A small binder at this site faces a mixed chemical problem: it has to cover an exposed helical surface rich in aromatic and aliphatic side chains while also accommodating the acidic and basic groups on the loops beside it. The target is a putative RuBisCO transcriptional regulator from Pseudomonadota, possibly a single domain of it, and the binder is a 68-residue miniprotein. Every structure and binding outcome described here comes from computation, not experiment.

Target sequence: MTRPKLTERQIEVFRTVMITGSLTAAAKQLHVSQPGLSVTLARFEDQLGIQLFERIAGRLAPTNEARQIFSEVERVYGQFDKLVDAIQAIARGDNATFRFGTTPSVGVRLIPQALRLLREQHSERIYFCDFLAQKDVRDYLWFDRGSCVTSIAKVSDPTVASTVVATGGLVCLLPRRHPLAKRKILSPQDLKEDVLISFEADTPHGRLIETAYKRAGVSRQVQVYVRFVESAISFVCEGIGVAIVDEFAAIRCTQLGLVAVPLEGSPDIPVYVYWCKFRPRARSTDEMVDALMQATQSFANSR

Starting binder: HIPSMNEKIQEQLEILKRLRKEVDDSPDKDEERRERIEDALHNLLAIKRVVNGLPPSFTQEEFEEFTS

This is the structural model for those sequences.
Amino acid sequence: MTRPKLTERQIEVFRTVMITGSLTAAAKQLHVSQPGLSVTLARFEDQLGIQLFERIAGRLAPTNEARQIFSEVERVYGQFDKLVDAIQAIARGDNATFRFGTTPSVGVRLIPQALRLLREQHSERIYFCDFLAQKDVRDYLWFDRGSCVTSIAKVSDPTVASTVVATGGLVCLLPRRHPLAKRKILSPQDLKEDVLISFEADTPHGRLIETAYKRAGVSRQVQVYVRFVESAISFVCEGIGVAIVDEFAAIRCTQLGLVAVPLEGSPDIPVYVYWCKFRPRARSTDEMVDALMQATQSFANSR
Amino acid sequence: HIPSMNEKIQEQLEILKRLRKEVDDSPDKDEERRERIEDALHNLLAIKRVVNGLPPSFTQEEFEEFTS
């Protein structure tokens, strides 16, 4: 089916009405008559098949649909302004930049190792590391807020490409002196007498842990819920209990007085690097892939 | 005259084409600067498409036509 043909002018009129809050003010700003502006706006509504404005107590008010569309319009206009700044920086000969995103579990331990390697190769380059929620990964790439994103969670979008740079598993984090700390592997059954610090089942980590518990035939009993792997680590450091995390979050945990023991029944946990399919993969993205592979190889050797 | 968004986009396209020619004509072959220019060109086309009611994705043929 063909998309409705929206015009730049319709979007500009809509945007100006949203910003000014008044048809009269918008018409003045755009140097058009208010009736002409109203016609343009009505045509925009017709082509969208939705109502953008309604009268509430005699006042013009945007609908929820209008607010959602306006958010997308402002995102694009803001990205254009940032692009103009970037073009000016290129023209001036400013130092190259590398902007990239990460979800927190990869970002707190693994990314710093990779970045150290990148800085050895490109000490003059300026780096911007953005921490993202998984739900924001696609938009981050689409609007070129950065060249790539790292995550342990899958992105199912046909416009996003990926590669796997490492595969790991779940580990049990324990204080060094814990009776189980000398074990070579632990099962969920082994942890039944400990306070378990864990994640809700409908989160990426929670789903992975639940899989291991199901494989062991053990019901997961959580006494302390956290949202961030870093919080789980901190609570184990304070002696509150034990936690199960991905091994990438546990890199160098011995420096914190902890040990990481593999969890039996763990699913495979890939580390993904994502980039946008409709752009050539940046050299800096290739360099990040290589740095992550090297960093994960160094971690595996030091276990 | 208040330029439209499409006119602003066209202005930036001409700047990027000039910068790309300067890098391509340079004996030093600054690959990192060329890559930044190409990324900016891709972003500019994605923005132009969204401003005109199209998805931000495009084919290599569409990109080559835009930058020709």

Each mutant is compared with the template, the best design up to that point. Changes are always in the binder.

## Mutant 1

Lysine in place of Leu19 and leucine in place of Glu35 leave predicted affinity about level. In the first helix, Lys19 still meets target Ala91 but not Ile90. In the second, Leu35 gives up the glutamate's packing on target Ala282 and Arg283 and its hydrogen bond to the Arg283 backbone. Binder Glu32 also loses its salt bridge to target Arg125, suggesting that these contacts are dispensable.

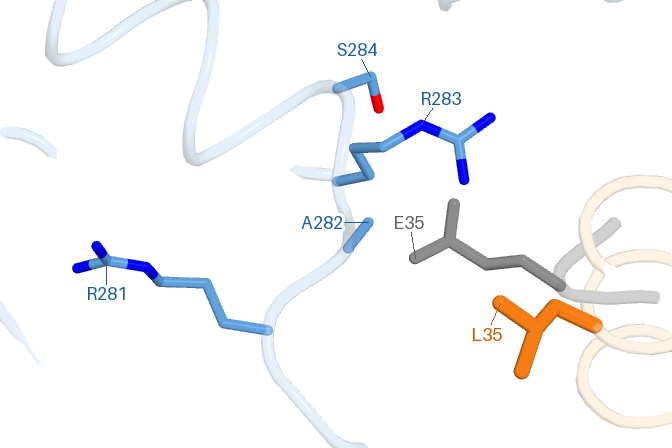
Leucine (orange) in place of Glu35 (gray), with target Arg281, Ala282, Arg283 and Ser284 in blue. Only one of the repeated predictions is pictured each time, with dashes for its possible hydrogen bonds; some don't hold up in repeat predictions, and the text doesn't count them.

## Mutant 2

With leucine in place of Ile2, no real gain or loss is predicted. Isoleucine in this N-terminal loop only grazes target His31, and its isomer brushes Gln29 and His31 just as lightly.

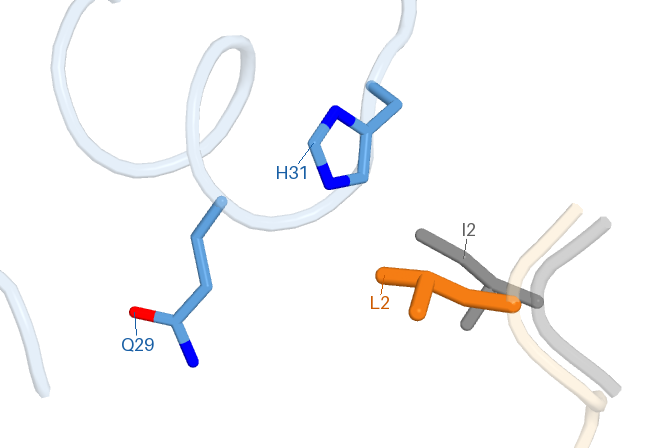
Leucine in place of Ile2, with target Gln29 and His31.

## Mutant 3

Alanine in place of Gln12, together with phenylalanine in place of His42, is expected to make little difference. Gln12 lies against target Phe80, Val84 and Ile87, a patch that alanine scarcely reaches. Phe42 keeps the histidine's contact with target Pro280 but loses Arg279. The contacts do not explain why the thinner packing is tolerated.

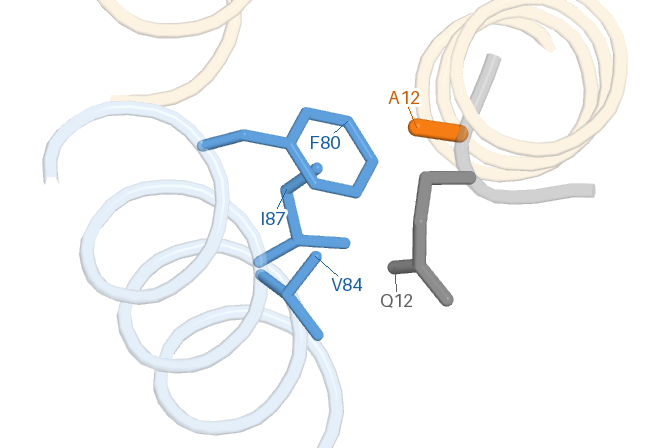
Alanine in place of Gln12, with target Phe80, Val84 and Ile87.

## Mutant 4

Methionine in place of Ala40 leaves predicted affinity essentially unchanged. From the second helix, alanine only skims target Leu83 and Ile87, whereas the long, flexible methionine packs against both and reaches Ala86 and Ile90. Extra nonpolar contact here is apparently not enough for a gain.

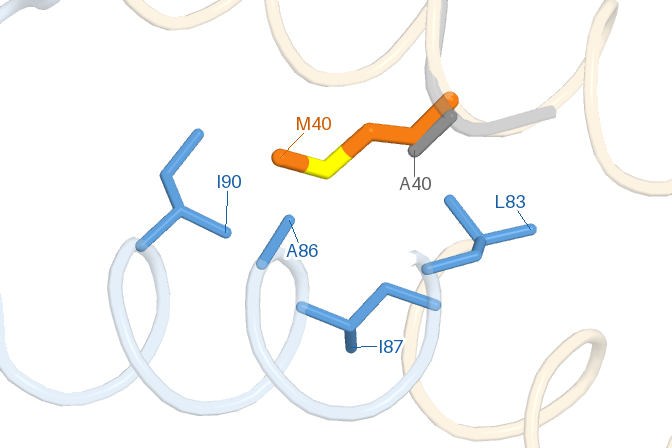
Methionine in place of Ala40, with target Leu83, Ala86, Ile87 and Ile90.

## Mutant 5

Histidine in place of Asn6 is predicted to be neutral. Packing against target Glu8 is lost, but the hydrogen bond from the binder's backbone to that residue survives, plausibly because it needs no particular side chain.

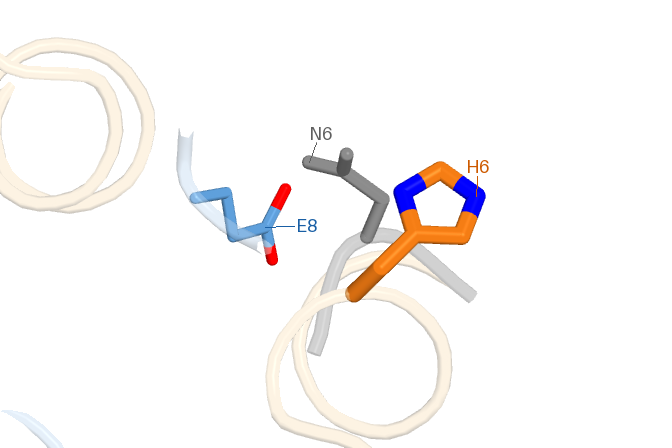
Histidine in place of Asn6, with target Glu8.

## Mutant 6

Glycine in place of Ala40 and alanine in place of Ser57 neither raise nor lower predicted affinity appreciably. Gly40 retains only a glancing contact with target Leu83, and Ala57, in the loop after the second helix, lets go of target Phe278. Neither original side chain appears essential.

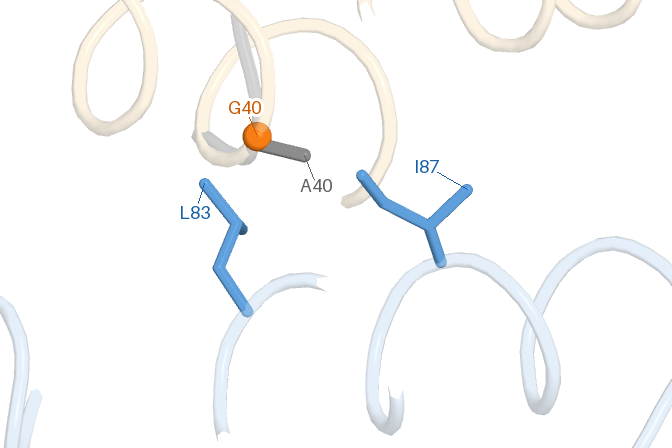
Glycine in place of Ala40, with target Leu83 and Ile87.

## Mutant 7

Valine in place of Met5 and glutamate in place of Leu16 bring a large predicted loss. In the template's first helix, Met5 packs against target Glu8, Tyr77 and Phe80, and Leu16 covers Ile87. The mutant cannot be placed reliably on the target, so its contacts are unknown. Valine may be too short to reach the aromatic rings, and glutamate would put a charge against a nonpolar surface, but either change or both could be responsible.

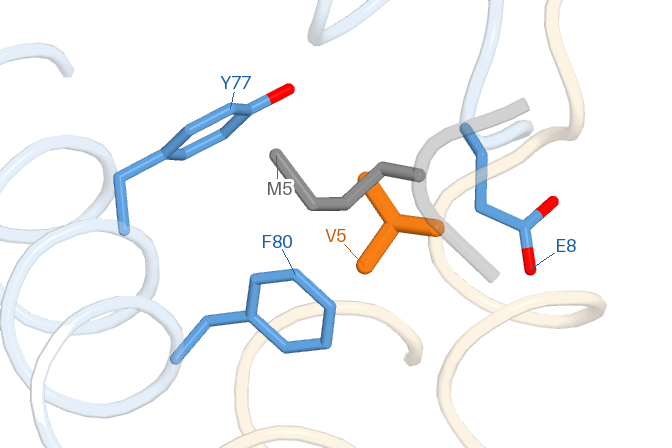
Valine in place of Met5, with target Glu8, Tyr77 and Phe80.

## Mutant 8

With glutamate in place of Ala40, predicted affinity rises. Where alanine made only faint contact, glutamate packs on target Ile87 and forms a salt bridge with Arg145. Binder Val50 also picks up target Phe143. Since methionine gave no gain, the charge pairing is a likelier cause than added bulk in this background. The mutant becomes the template.

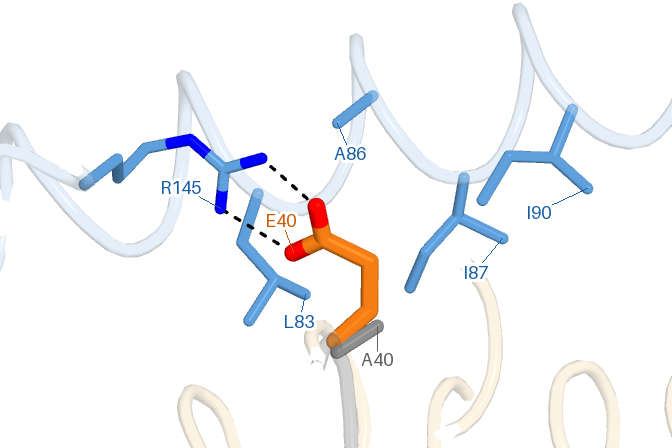
Glutamate in place of Ala40, with target Leu83, Ala86, Ile87, Ile90 and Arg145.

## Mutant 9

Arginine in place of Asp39, combined with alanine in place of Val50, is expected to help. Asp39 has no lasting contact with the target. Arginine forms a salt bridge with target Asp144, packs on Ser147 and hydrogen-bonds to the Pro280 backbone, although it comes near the like-charged Arg279. Ala50 keeps valine's contacts with target Val76 and Phe143.

Binder Asn43 gains a hydrogen bond to target Asp144, while Glu40 loses its salt bridge and now sits near that same acid. The arginine's new interactions offer a plausible explanation, but neither change is tested alone. Both are carried into the new template.

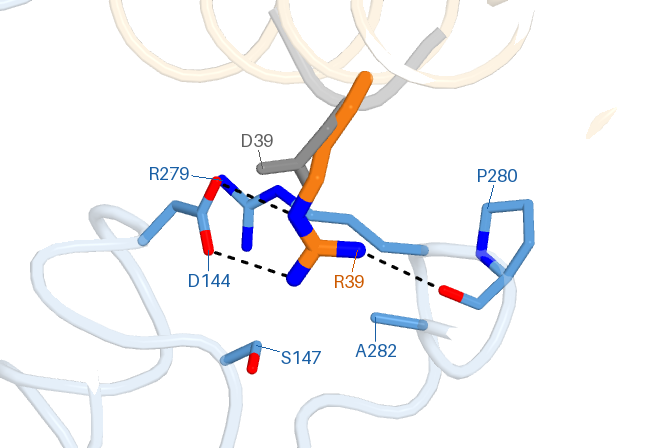
Arginine in place of Asp39, with target Asp144, Ser147, Arg279, Pro280 and Ala282.

## Mutant 10

Predicted affinity holds steady with arginine in place of Lys8. Both side chains lie against target Phe80, and arginine adds a salt bridge to Asp81. That pair may be too exposed to water to contribute much.

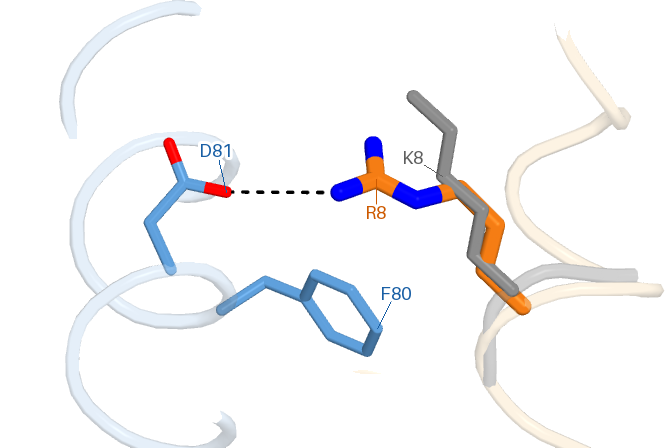
Arginine in place of Lys8, with target Phe80 and Asp81.

## Mutant 11

Phenylalanine in place of Leu44 is expected to hurt badly. Leucine rests on target Leu83, and the ring extends to Phe80 and Ile87 as well. However, binder Ile47 loses target Leu83, Glu40 shifts from target Ile87 to Ala86, and Asn52 loses its hydrogen bond to the backbone of target Glu8. The larger side chain probably disturbs the seating of the second helix.

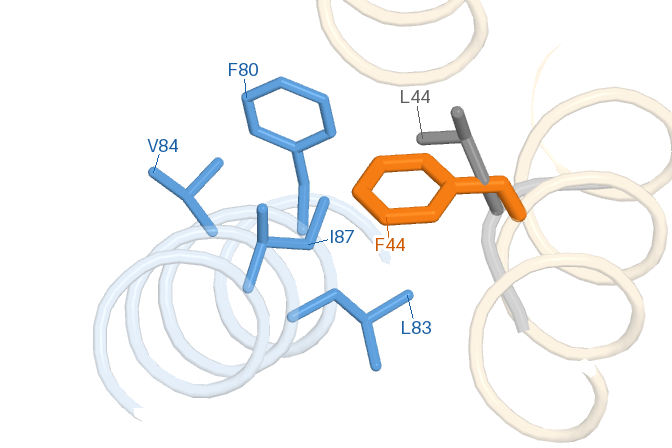
Phenylalanine in place of Leu44, with target Phe80, Leu83, Val84 and Ile87.

## Mutant 12

Isoleucine in place of Leu19 gives no appreciable predicted gain or loss. It packs on target Ala91 as leucine does, so this edge of the interface seems indifferent to where the side chain branches.

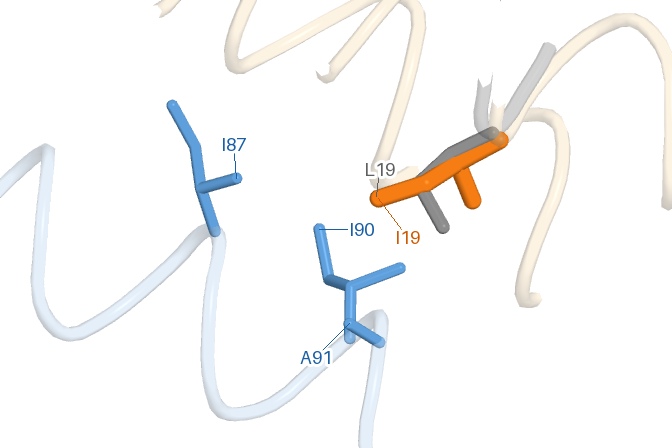
Isoleucine in place of Leu19, with target Ile87, Ile90 and Ala91.

## Mutant 13

With phenylalanine in place of Leu44 and isoleucine in place of Phe58, predicted affinity falls steeply. Phe44 now packs only on target Leu83, as leucine does, and Ile58 largely withdraws from target Phe278. Binder Glu40 and Asn52 lose the same contacts as in mutant 11. Because Phe44 alone causes a large predicted loss, the effect of Ile58 cannot be judged.

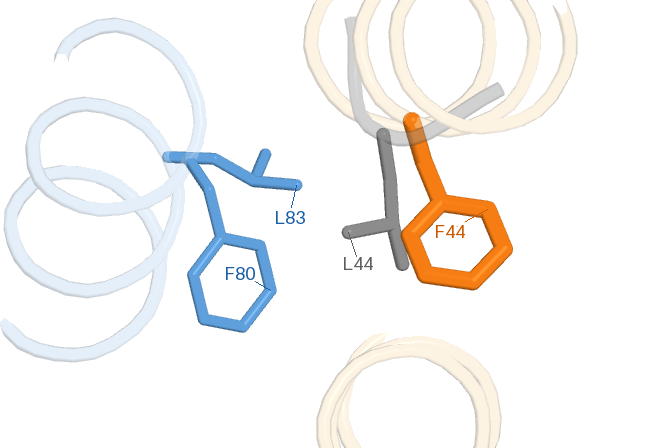
Phenylalanine in place of Leu44, with target Phe80 and Leu83.

## Mutant 14

Aspartate in place of Asn43 results in a predicted loss. The asparagine amide hydrogen-bonds to both target Asp144 and Arg279, whereas aspartate loses both bonds and merely grazes Leu83. Although similar in size, a carboxylate cannot donate a hydrogen bond and is probably repelled by target Asp144.

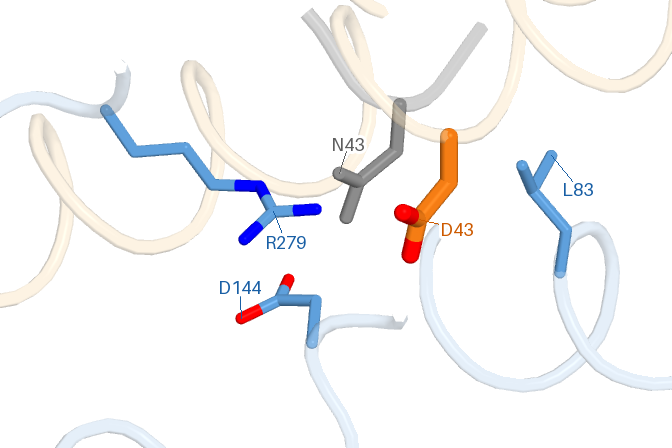
Aspartate in place of Asn43, with target Leu83, Asp144 and Arg279.

## Mutant 15

Serine in place of Glu40 is expected to have little effect. It makes only light contact with target Leu83, Ile87 and Ile90, giving up glutamate's packing on Ile87 but removing a negative charge near target Asp144. These effects may cancel. Glu40 has also already lost the salt bridge that accompanied its earlier predicted gain.

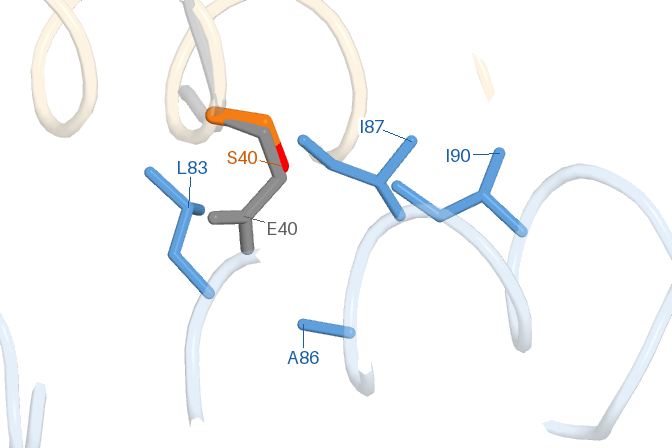
Serine in place of Glu40, with target Leu83, Ala86, Ile87 and Ile90.

## Mutant 16

Proline in place of Leu19 lowers predicted affinity. The contact with target Ala91 disappears, as do the hydrogen bonds from binder Arg33 and Asn52 to the backbones of target Ile90 and Glu8, respectively. Since lysine and isoleucine are tolerated here, the likely cause is distortion of the first helix by proline, which lacks a backbone NH.

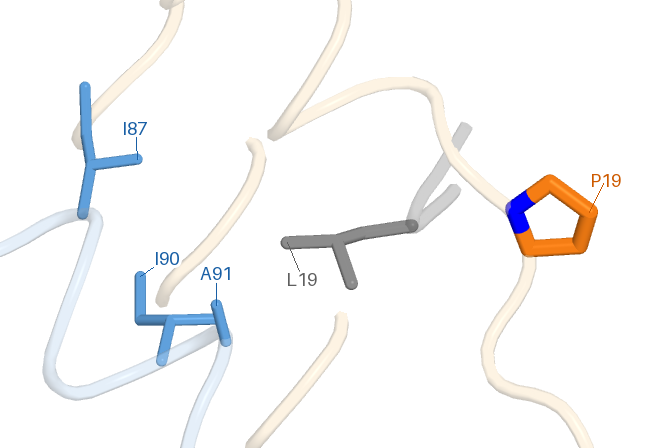
Proline in place of Leu19, with target Ile87, Ile90 and Ala91.

## Mutant 17

Histidine in place of Phe58 yields a predicted gain. Both rings pack on target Phe278, so the direct contact does not explain the difference. Elsewhere, binder His42 gains a hydrogen bond to the Phe278 backbone and Arg39 packs against target Arg279. The smaller, more polar ring may let the binder settle better against this loop. The change is kept.

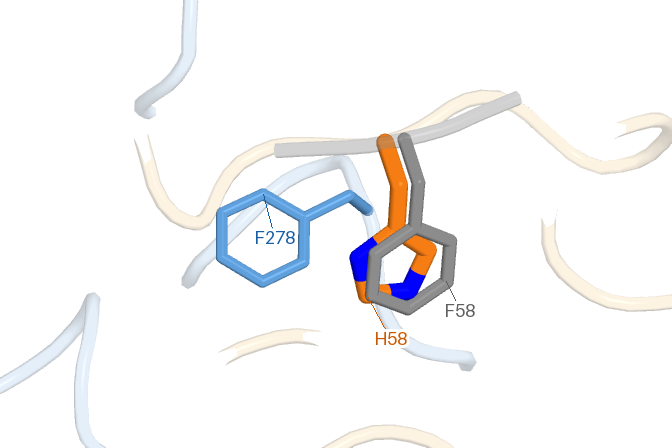
Histidine in place of Phe58, with target Phe278.

## The resulting design

Mutant 17 is the best design overall, with a confidently modelled interface and predicted binding far better than that of the start. It carries arginine in place of Asp39, glutamate in place of Ala40, alanine in place of Val50 and histidine in place of Phe58.

Final binder: HIPSMNEKIQEQLEILKRLRKEVDDSPDKDEERRERIERELHNLLAIKRAVNGLPPSHTQEEFEEFTS

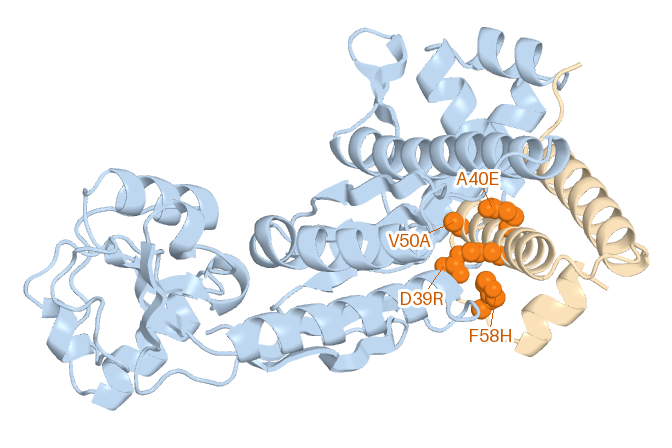
The final complex, with the target in pale blue, the binder in pale orange and the side chains that differ from the start as orange spheres.

## What the target wants

The predictions favor well-fitted nonpolar side chains along the target helix bearing Tyr77, Phe80, Leu83, Ile87 and Ile90. Binder Met5, Ile9, Leu16, Ile37, Leu44 and Ile47 supply them. Position 44 suits leucine rather than phenylalanine, and Met5 and Leu16 are best retained, although they are tested only together.

Around target Asp144 and residues 278 to 280, the predictions favor polar complementarity: a neutral amide at binder position 43, histidine at 58 and, on the evidence of a paired change, arginine at 39 with alanine at 50. Glutamate at 40 is expected to help when it can pair with target Arg145, but serine does about as well in the later template. Binder positions 2, 6, 8, 12, 35, 42 and 57 tolerate the changes tried.

The predictions argue against a bulky ring at 44, an acid at 43, proline at 19, and the combination of valine at 5 with glutamate at 16. Added packing or an extra salt bridge does not by itself ensure a predicted gain.